Designing a nanobody against ribosomal protein bS20

The target is small ribosomal subunit protein bS20 from Spirochaetota.

Target sequence: MPNNLNAAKRQRQNVSRRLRNRTVKSSCKTAIKAFEVALKDNNKEVAEEKFKLSVKMLDSAAGKGIFHKNTVARKKSRMSAALAGINA

Starting nanobody, numbered sequentially along the chain: QVQLVESGGGLVQPGGSLRLSCVASGFTLSGDDIFASGWFRQAPGKEREGLSLISGIGGGTTSYSDSVKGRFTISRDNAKNTVYLQMNSLKPEDTAVYYCVAIVFVPSGFEDYWGQGTQVTVSS

Predicted complex (target, then binder):
């Protein structure tokens, strides 16, 4: 059984990161859902607001490795296309 | 100057309740740069443990660790720039220093800002 400080340090970081990562994922889901609801309601102002928020969250999450960059890029592209349809 | 100040700690009997408050100054907990705020704790000789976070976004998405889910409730009052932790059904193992945290968006991810802590002691 490894009895070193590096293993203990990694354990502490994992516990701290677990709550934050879960909160980031949940908050992204909530922001994206709010965007989708605004699109369904044809509410341009709210849809644009929630789009900007969702992009900010997804980019920070990708920067921290919580989501894969390619997954984030694909999601943003689909959201951007959907928003463009309502603004046309 | 950015600051977080906790209050509401103290001595309480098992099964009791406490409400912690954390007032932010120098920034707004509901501000665009704030991802989330919330509470961690650290018992003597143990690692700091995340308890609950409330996001600064929209209606305030909440998250809880399994150890406190159902007993603790996080909330935020934007007018008072304050985040709260209502702690019910307290147990001796809840004895710790409780820290307020604010998690800020930065270009490379997130940064954490911490308060000084408030002592909670659950004992007969």
């Amino acid at each position: 059984m490894p009895n070193n400080l590096n293993a203990a340090k990694r354990q502490r970081q994992n516990v701290s990161r677990r709550l934050r990562n879960r909160t980031v994922k949940s908050s992204c889901k909530t922001a994206i859902k709010a965007f989708e609801v605004a699109l369904k309601d044809n509410n341009k102002e709210v849809a644009e607001e929630k789009f900007k928020l969702s992009v900010k969250m997804l980019d920070s999450a990708a920067g921290k490795g919580i989501f894969h960059k390619n997954t984030v890029a694909r999601k943003k592209s689909r959201m951007s296309a959907a928003l463009a349809g309502i603004n046309a | 100057q950015v600051q977080l100040v906790e209050s509401g700690g103290g001595l309480v009997q098992p099964g009791g309740s406490l409400r912690l408050s954390c007032v932010a100054s120098g920034f707004t907990l509901s501000g665009d740069d704030i991802f989330a705020s919330g509470w961690f704790r650290q018992a003597p000789g143990k690692e700091r443990e995340g308890l609950s976070l409330i996001s600064g976004i929209g209606g305030g998405t909440t998250s809880y660790s399994d150890s406190v889910k159902g007993r603790f409730t996080i909330s935020r009052d934007n007018a008072k720039n304050t985040v709260y932790l209502q702690m019910n059904s307290l147990k001796p193992e809840d004895t710790a220093v409780y820290y307020c945290v604010a998690i800020v968006f930065v270009p490379s991810g997130f940064e954490d800002y911490w308060g000084q802590g408030t002592q909670v002691t659950v004992s007969s």

All structures and binding changes here are computed predictions, untested by experiment.

Q: Round 1 puts phenylalanine in place of the binder's Leu53 (CDR2) and isoleucine in place of Phe110 (CDR3). Leu53 lies against target Leu19 and Thr23, and Phe110 against target Val24, Ser60 and Lys64. What happens?

A: Predicted binding is stronger, and this variant becomes the incumbent, the design that new mutations build on. Phe53 additionally reaches target Arg20, Ile110 keeps Val24 and Lys64, and binder Phe35 gains a backbone hydrogen bond to target Ser27 while others lapse. Either new side chain may fit better; their effects cannot be separated.

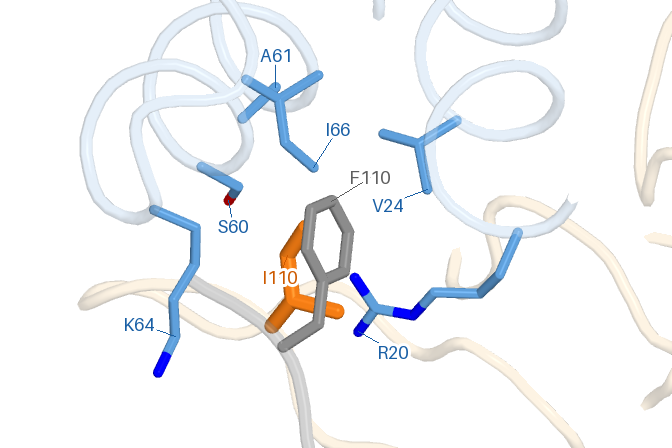
Isoleucine (orange, new) in place of Phe110 (gray, old), with target Val24, Ser60 and Lys64 in blue. Throughout, dashed lines are the polar contacts of just the one model drawn; the description keeps to bonds found in a majority of the models.

Q: Binder Asp32 in CDR1 touches target Leu53 and sits near the negatively charged Glu49. What does serine in place of Asp32 do?

A: Predicted binding is about the same, so the incumbent stays. Ser32 still touches target Leu53, and the repulsion it removes apparently costs little.

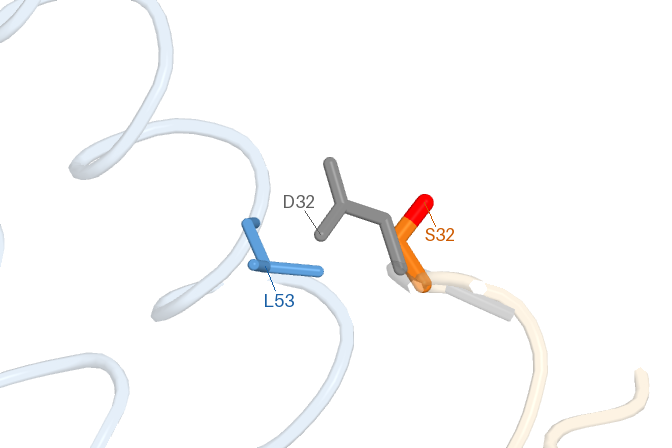
Serine in place of Asp32, beside target Leu53.

Q: In CDR3, Gly109 grazes target Ser60 and Lys64, while Ile110 rests on Val24 and Lys64. How about tyrosine in place of Gly109 and glutamine in place of Ile110?

A: The predicted effect is strongly negative, and both are dropped. The variant cannot be placed reliably on the target. Crowding by tyrosine or the loss of a hydrophobic side chain at 110 could be responsible.

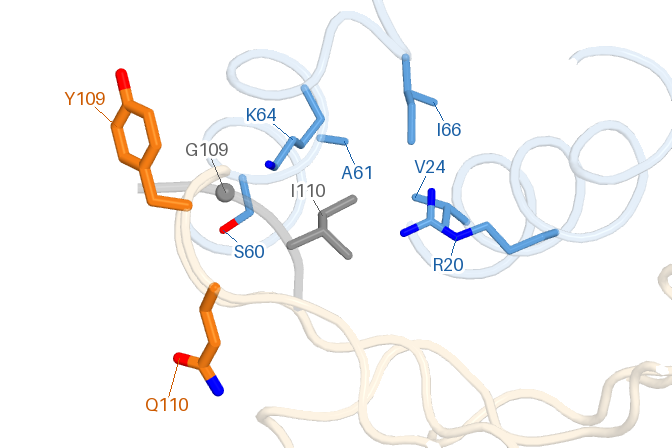
Tyrosine in place of Gly109 and glutamine in place of Ile110, overlaid on the earlier pose near target Val24, Ser60 and Lys64.

Q: Round 4 tries only histidine in place of Gly109, the residue skimming target Ser60 and Lys64. How does it fare?

A: It is a better predicted binder and the new incumbent. His109 makes a backbone hydrogen bond with target Ser60, perhaps because replacing flexible glycine steadies the loop.

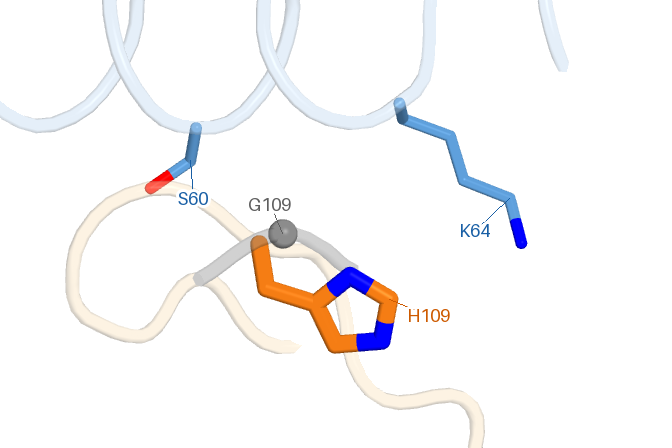
Histidine in place of Gly109, with target Ser60 and Lys64.

Q: Phe105 in CDR3 leans on target Leu53, Lys56 and Met57. What follows from serine in place of Phe105?

A: The mutation is expected to enhance affinity and is kept. Ser105 gives up the ring's contacts and hydrogen-bonds to target Ser60, suggesting that a small polar group suits this spot better than bulk.

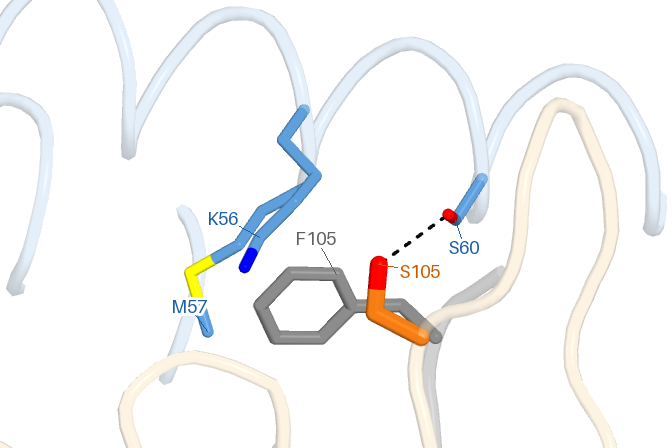
Serine in place of Phe105 near target Lys56, Met57 and Ser60, with the old binder overlaid on the new pose.

Q: Ile34 in CDR1 only brushes target Met57. What about tryptophan in place of Ile34?

A: Predicted binding is much weaker, so isoleucine stays. Trp34 finds no lasting contact with the target. The contacts do not explain the loss, though the large ring might disturb the binder's own loop.

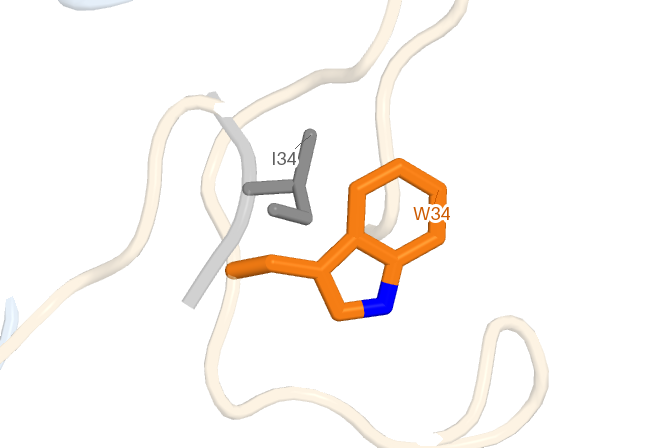
Tryptophan in place of Ile34, with no target residue near enough to draw.

Q: Round 7 restores leucine in place of Phe53 and phenylalanine in place of Ile110. Binder Phe53 covers target Leu19, Arg20 and Thr23, and Ile110 now meets Val24, Ser60, Ala61 and Lys64. What is the result?

A: The variant is predicted to bind far more weakly and is set aside. The binder shifts, its Leu53 retains only target Thr23, and Phe110 meets target Arg20, Val24, Lys64 and Ile66. Packing against target Ser27 and Ala31 is lost too, so the pair probably affects how the whole binder sits.

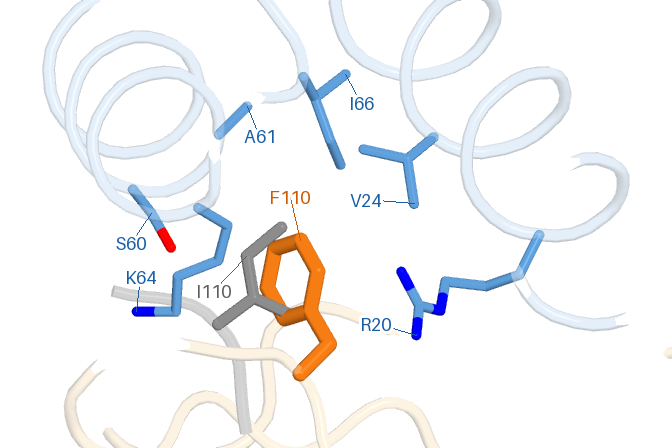
Phenylalanine in place of Ile110, with target Arg20, Val24, Lys64 and Ile66.

Q: Phe35 in CDR1 nestles among target Val24, Ser27, Met57 and Ser60, with a backbone hydrogen bond to Ser27. How does isoleucine in place of Phe35 compare?

A: It is a poorer predicted binder, and the incumbent stands. Ile35 keeps the hydrogen bond but packs only against target Val24 and Met57, so the ring's breadth seems to matter.

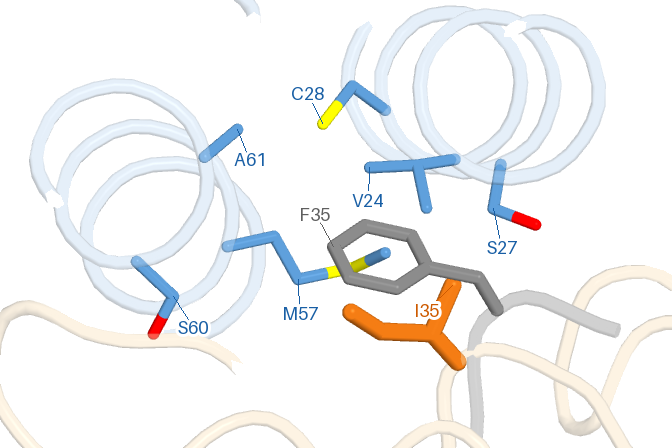
Isoleucine in place of Phe35, among target Val24, Ser27, Met57 and Ser60.

Q: Round 9 pairs tryptophan in place of Phe35, in that same patch, with tyrosine in place of Gly58, a CDR2 residue that hardly reaches target Thr30. Which way does it go?

A: The predicted effect is large and negative, and neither is kept. Trp35 adds target Cys28 and Ala61 but stops packing against Ser27, while Tyr58 spreads over target Thr30, Ala31, Ala34, Lys50 and Leu53. Binder Asp32 and Ile57 lose contacts, so either ring may be displacing its neighbors. Touching more of the target need not mean fitting it better.

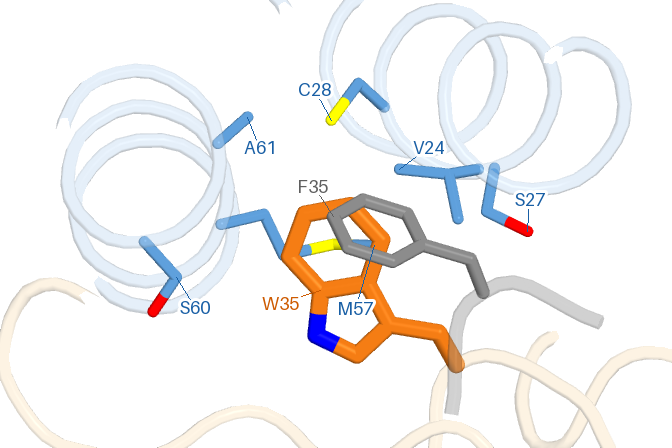
Tryptophan in place of Phe35, with target Val24, Cys28, Met57 and Ala61.

Q: Ile103 in CDR3 lies along target Arg20. What comes of glutamate in place of Ile103?

A: It is expected to reduce affinity sharply and is rejected. Glu103 still lies along Arg20 and even forms a salt bridge with it, while binder Phe35 loses packing against target Ser27. The bridge may not repay the cost of removing water from a charged group.

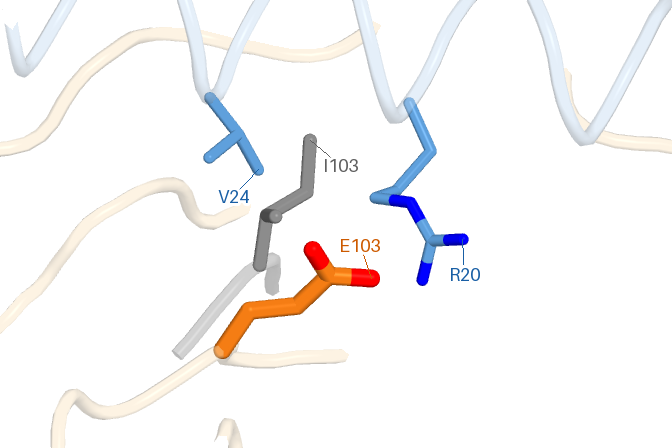
Glutamate in place of Ile103, with target Arg20 and Val24.

Q: Round 11 returns to the CDR1 position beside target Leu53 and Glu49. What does proline in place of Asp32 change?

A: The predicted effect is about neutral, and aspartate remains. Pro32 only grazes target Leu53 and Met57, while binder Asp33 gains a salt bridge to target Lys56. Small gains and losses may cancel.

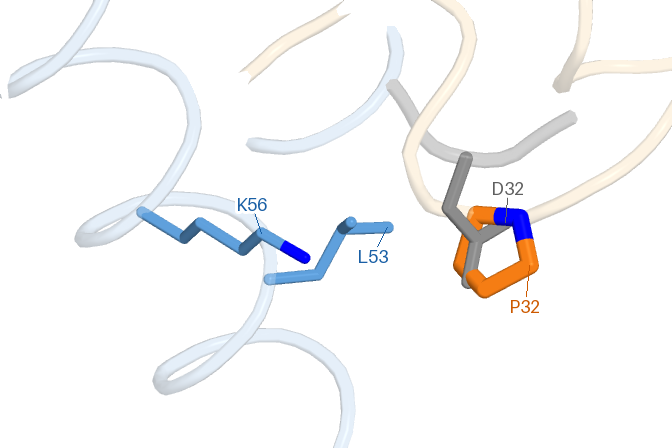
Proline in place of Asp32, near target Leu53 and Lys56.

Q: What about leucine in place of Phe35, whose ring spans target Val24, Ser27, Met57 and Ser60?

A: Predicted binding is weaker, so phenylalanine stays. Like isoleucine, Leu35 keeps the backbone hydrogen bond but loses packing against both target serines. Being hydrophobic is apparently not enough here.

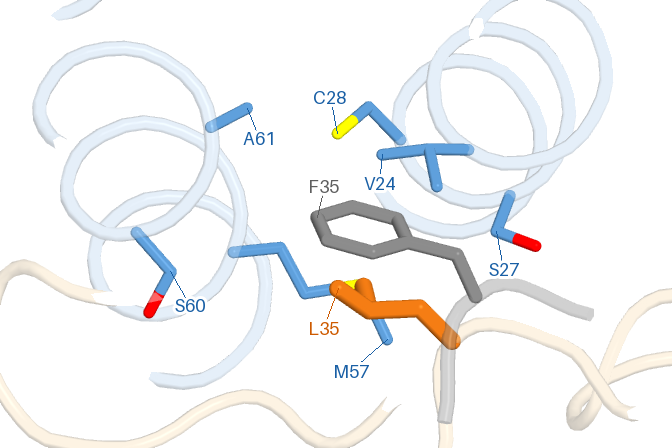
Leucine in place of Phe35, among target Val24, Ser27, Met57 and Ser60.

Q: In CDR3, Ser108 lightly touches target Asp59, Ser60 and Gly63, and His109 has its backbone hydrogen bond to Ser60. What happens with methionine in place of Ser108 and aspartate in place of His109?

A: The variant is predicted to bind more tightly and takes over as incumbent. Met108 rests against target Asp59. Asp109 keeps the backbone bond and adds a salt bridge to target Lys64. Either new contact could account for the gain.

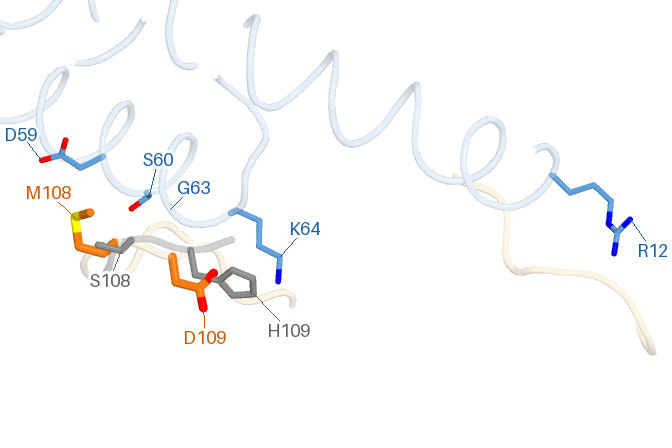
Methionine in place of Ser108 and aspartate in place of His109, with target Asp59, Ser60 and Lys64.

Q: Round 14 puts serine back in place of Met108, which touches target Asp59. Does it matter?

A: Predicted binding is essentially unchanged, and the incumbent keeps methionine. Ser108 again just skims target Asp59, Ser60 and Gly63. Since methionine is dispensable, the previous gain probably comes from binder Asp109 and its salt bridge.

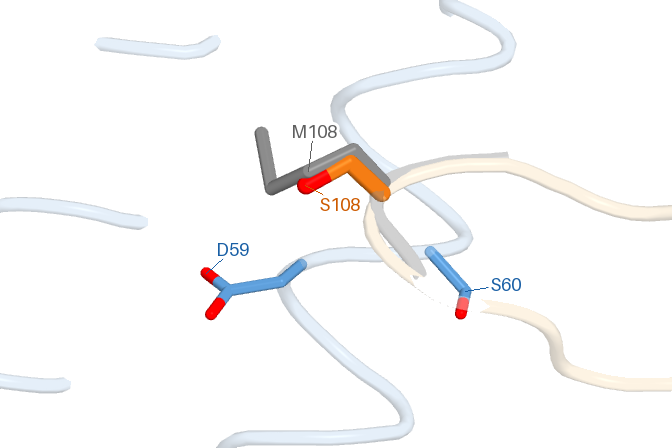
Serine in place of Met108, with target Asp59 and Ser60.

Q: In CDR3, Ile110 contacts target Val24, Ser60 and Lys64, and Asp112 forms a salt bridge with target Arg20. How do threonine in place of Ile110 and tyrosine in place of Asp112 fare?

A: They make a far poorer predicted binder and are discarded. No trustworthy binding pose emerges. The pair removes both hydrophobic bulk and a charge pairing, and either loss could be to blame.

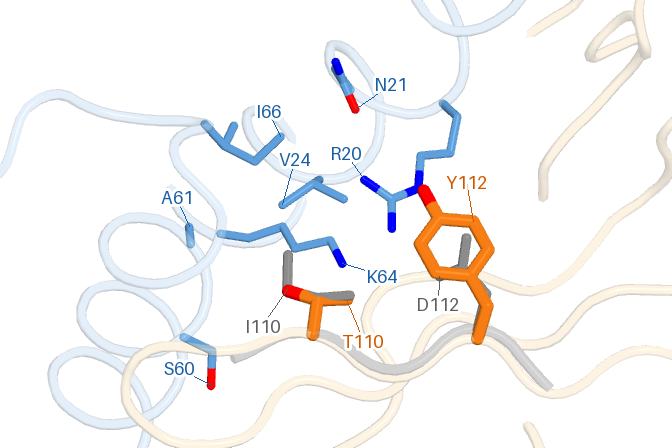
Threonine in place of Ile110 and tyrosine in place of Asp112, overlaid on the earlier pose near target Arg20, Val24 and Lys64.

Q: Round 16 tries asparagine in place of Asp109, which bonds with target Ser60 and Lys64, and leucine in place of Ile110, which touches those residues and Val24. What is the effect?

A: The predicted effect is negative, and the incumbent holds. Leu110 meets the same target residues, and Asn109 keeps the backbone bond but loses the salt bridge. The missing charge is a plausible cause, although leucine's different shape may contribute.

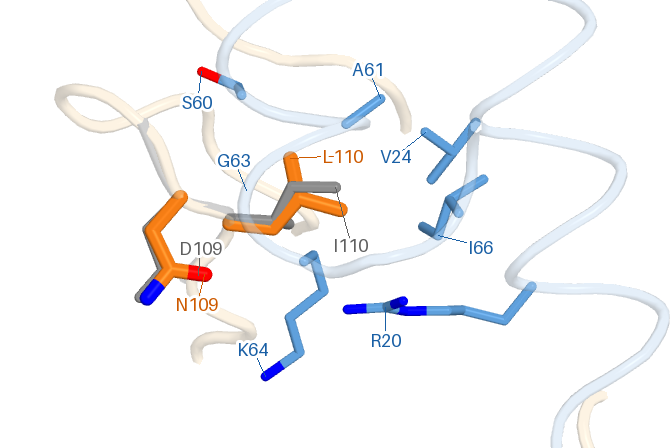
Asparagine in place of Asp109 and leucine in place of Ile110, with target Val24, Ser60 and Lys64.

Q: Ala36 in CDR1 scarcely meets target Thr23, and Ser105 in CDR3 hydrogen-bonds to target Ser60. What of lysine in place of Ala36 with arginine in place of Ser105?

A: Predicted binding is far weaker, and neither mutation is adopted. The complex cannot be modelled with confidence. Long, positive side chains may crowd the interface or be repelled by this basic target.

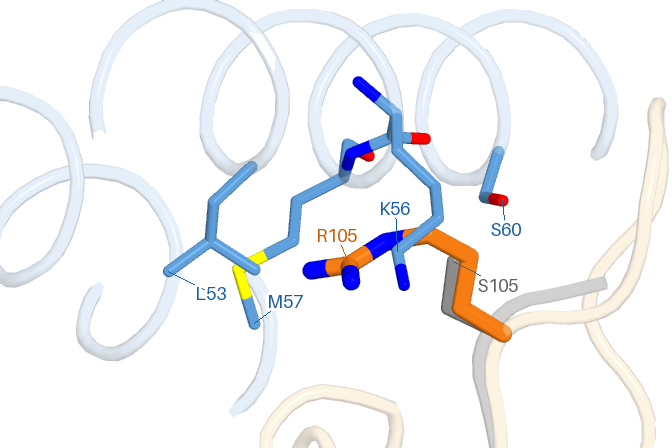
Arginine in place of Ser105, overlaid on the earlier pose near target Lys56, Met57 and Ser60.

The best design overall comes from round 13 and is a far better predicted binder than the start. It carries forward Phe53, Ser105, Met108, Asp109 and Ile110, and its interface is modelled with confidence.

Final sequence: QVQLVESGGGLVQPGGSLRLSCVASGFTLSGDDIFASGWFRQAPGKEREGLSFISGIGGGTTSYSDSVKGRFTISRDNAKNTVYLQMNSLKPEDTAVYYCVAIVSVPMDIEDYWGQGTQVTVSS

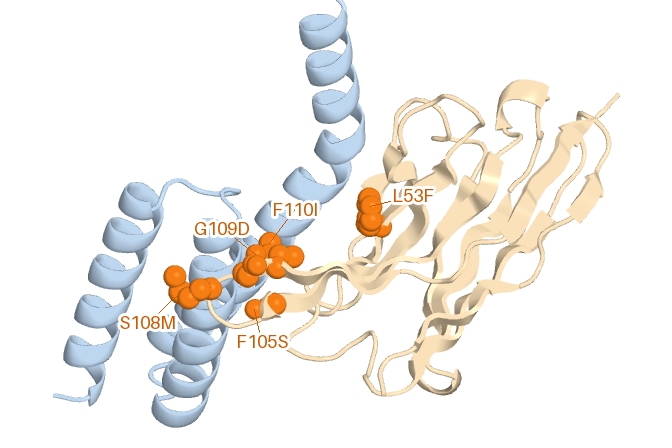
The whole final complex, with the target pale blue, the binder pale orange and side chains that differ from the start as orange spheres.

The predictions favor a binder with closely fitted hydrophobic side chains on the target's helices. Binder position 35, over target Val24 and Met57, prefers phenylalanine to leucine or isoleucine. Phe53 and Ile110 are favored as a pair, the ring against target Leu19, Arg20 and Thr23 and the branched chain against Val24, Ser60 and Lys64. Binder position 103 prefers isoleucine to glutamate, even beside target Arg20.

Around this core, the predictions favor short polar side chains: Ser105 bonding to target Ser60, and Asp109 pairing with target Lys64. Binder Asp112 likewise pairs with target Arg20, though it is never tested alone. Binder positions 32 and 108 tolerate the alternatives tried. The predictions argue against tryptophan at 34 and, on the evidence of paired mutations only, against added bulk at 35 and 58, polar residues at 110, and long positive side chains at 36 and 105.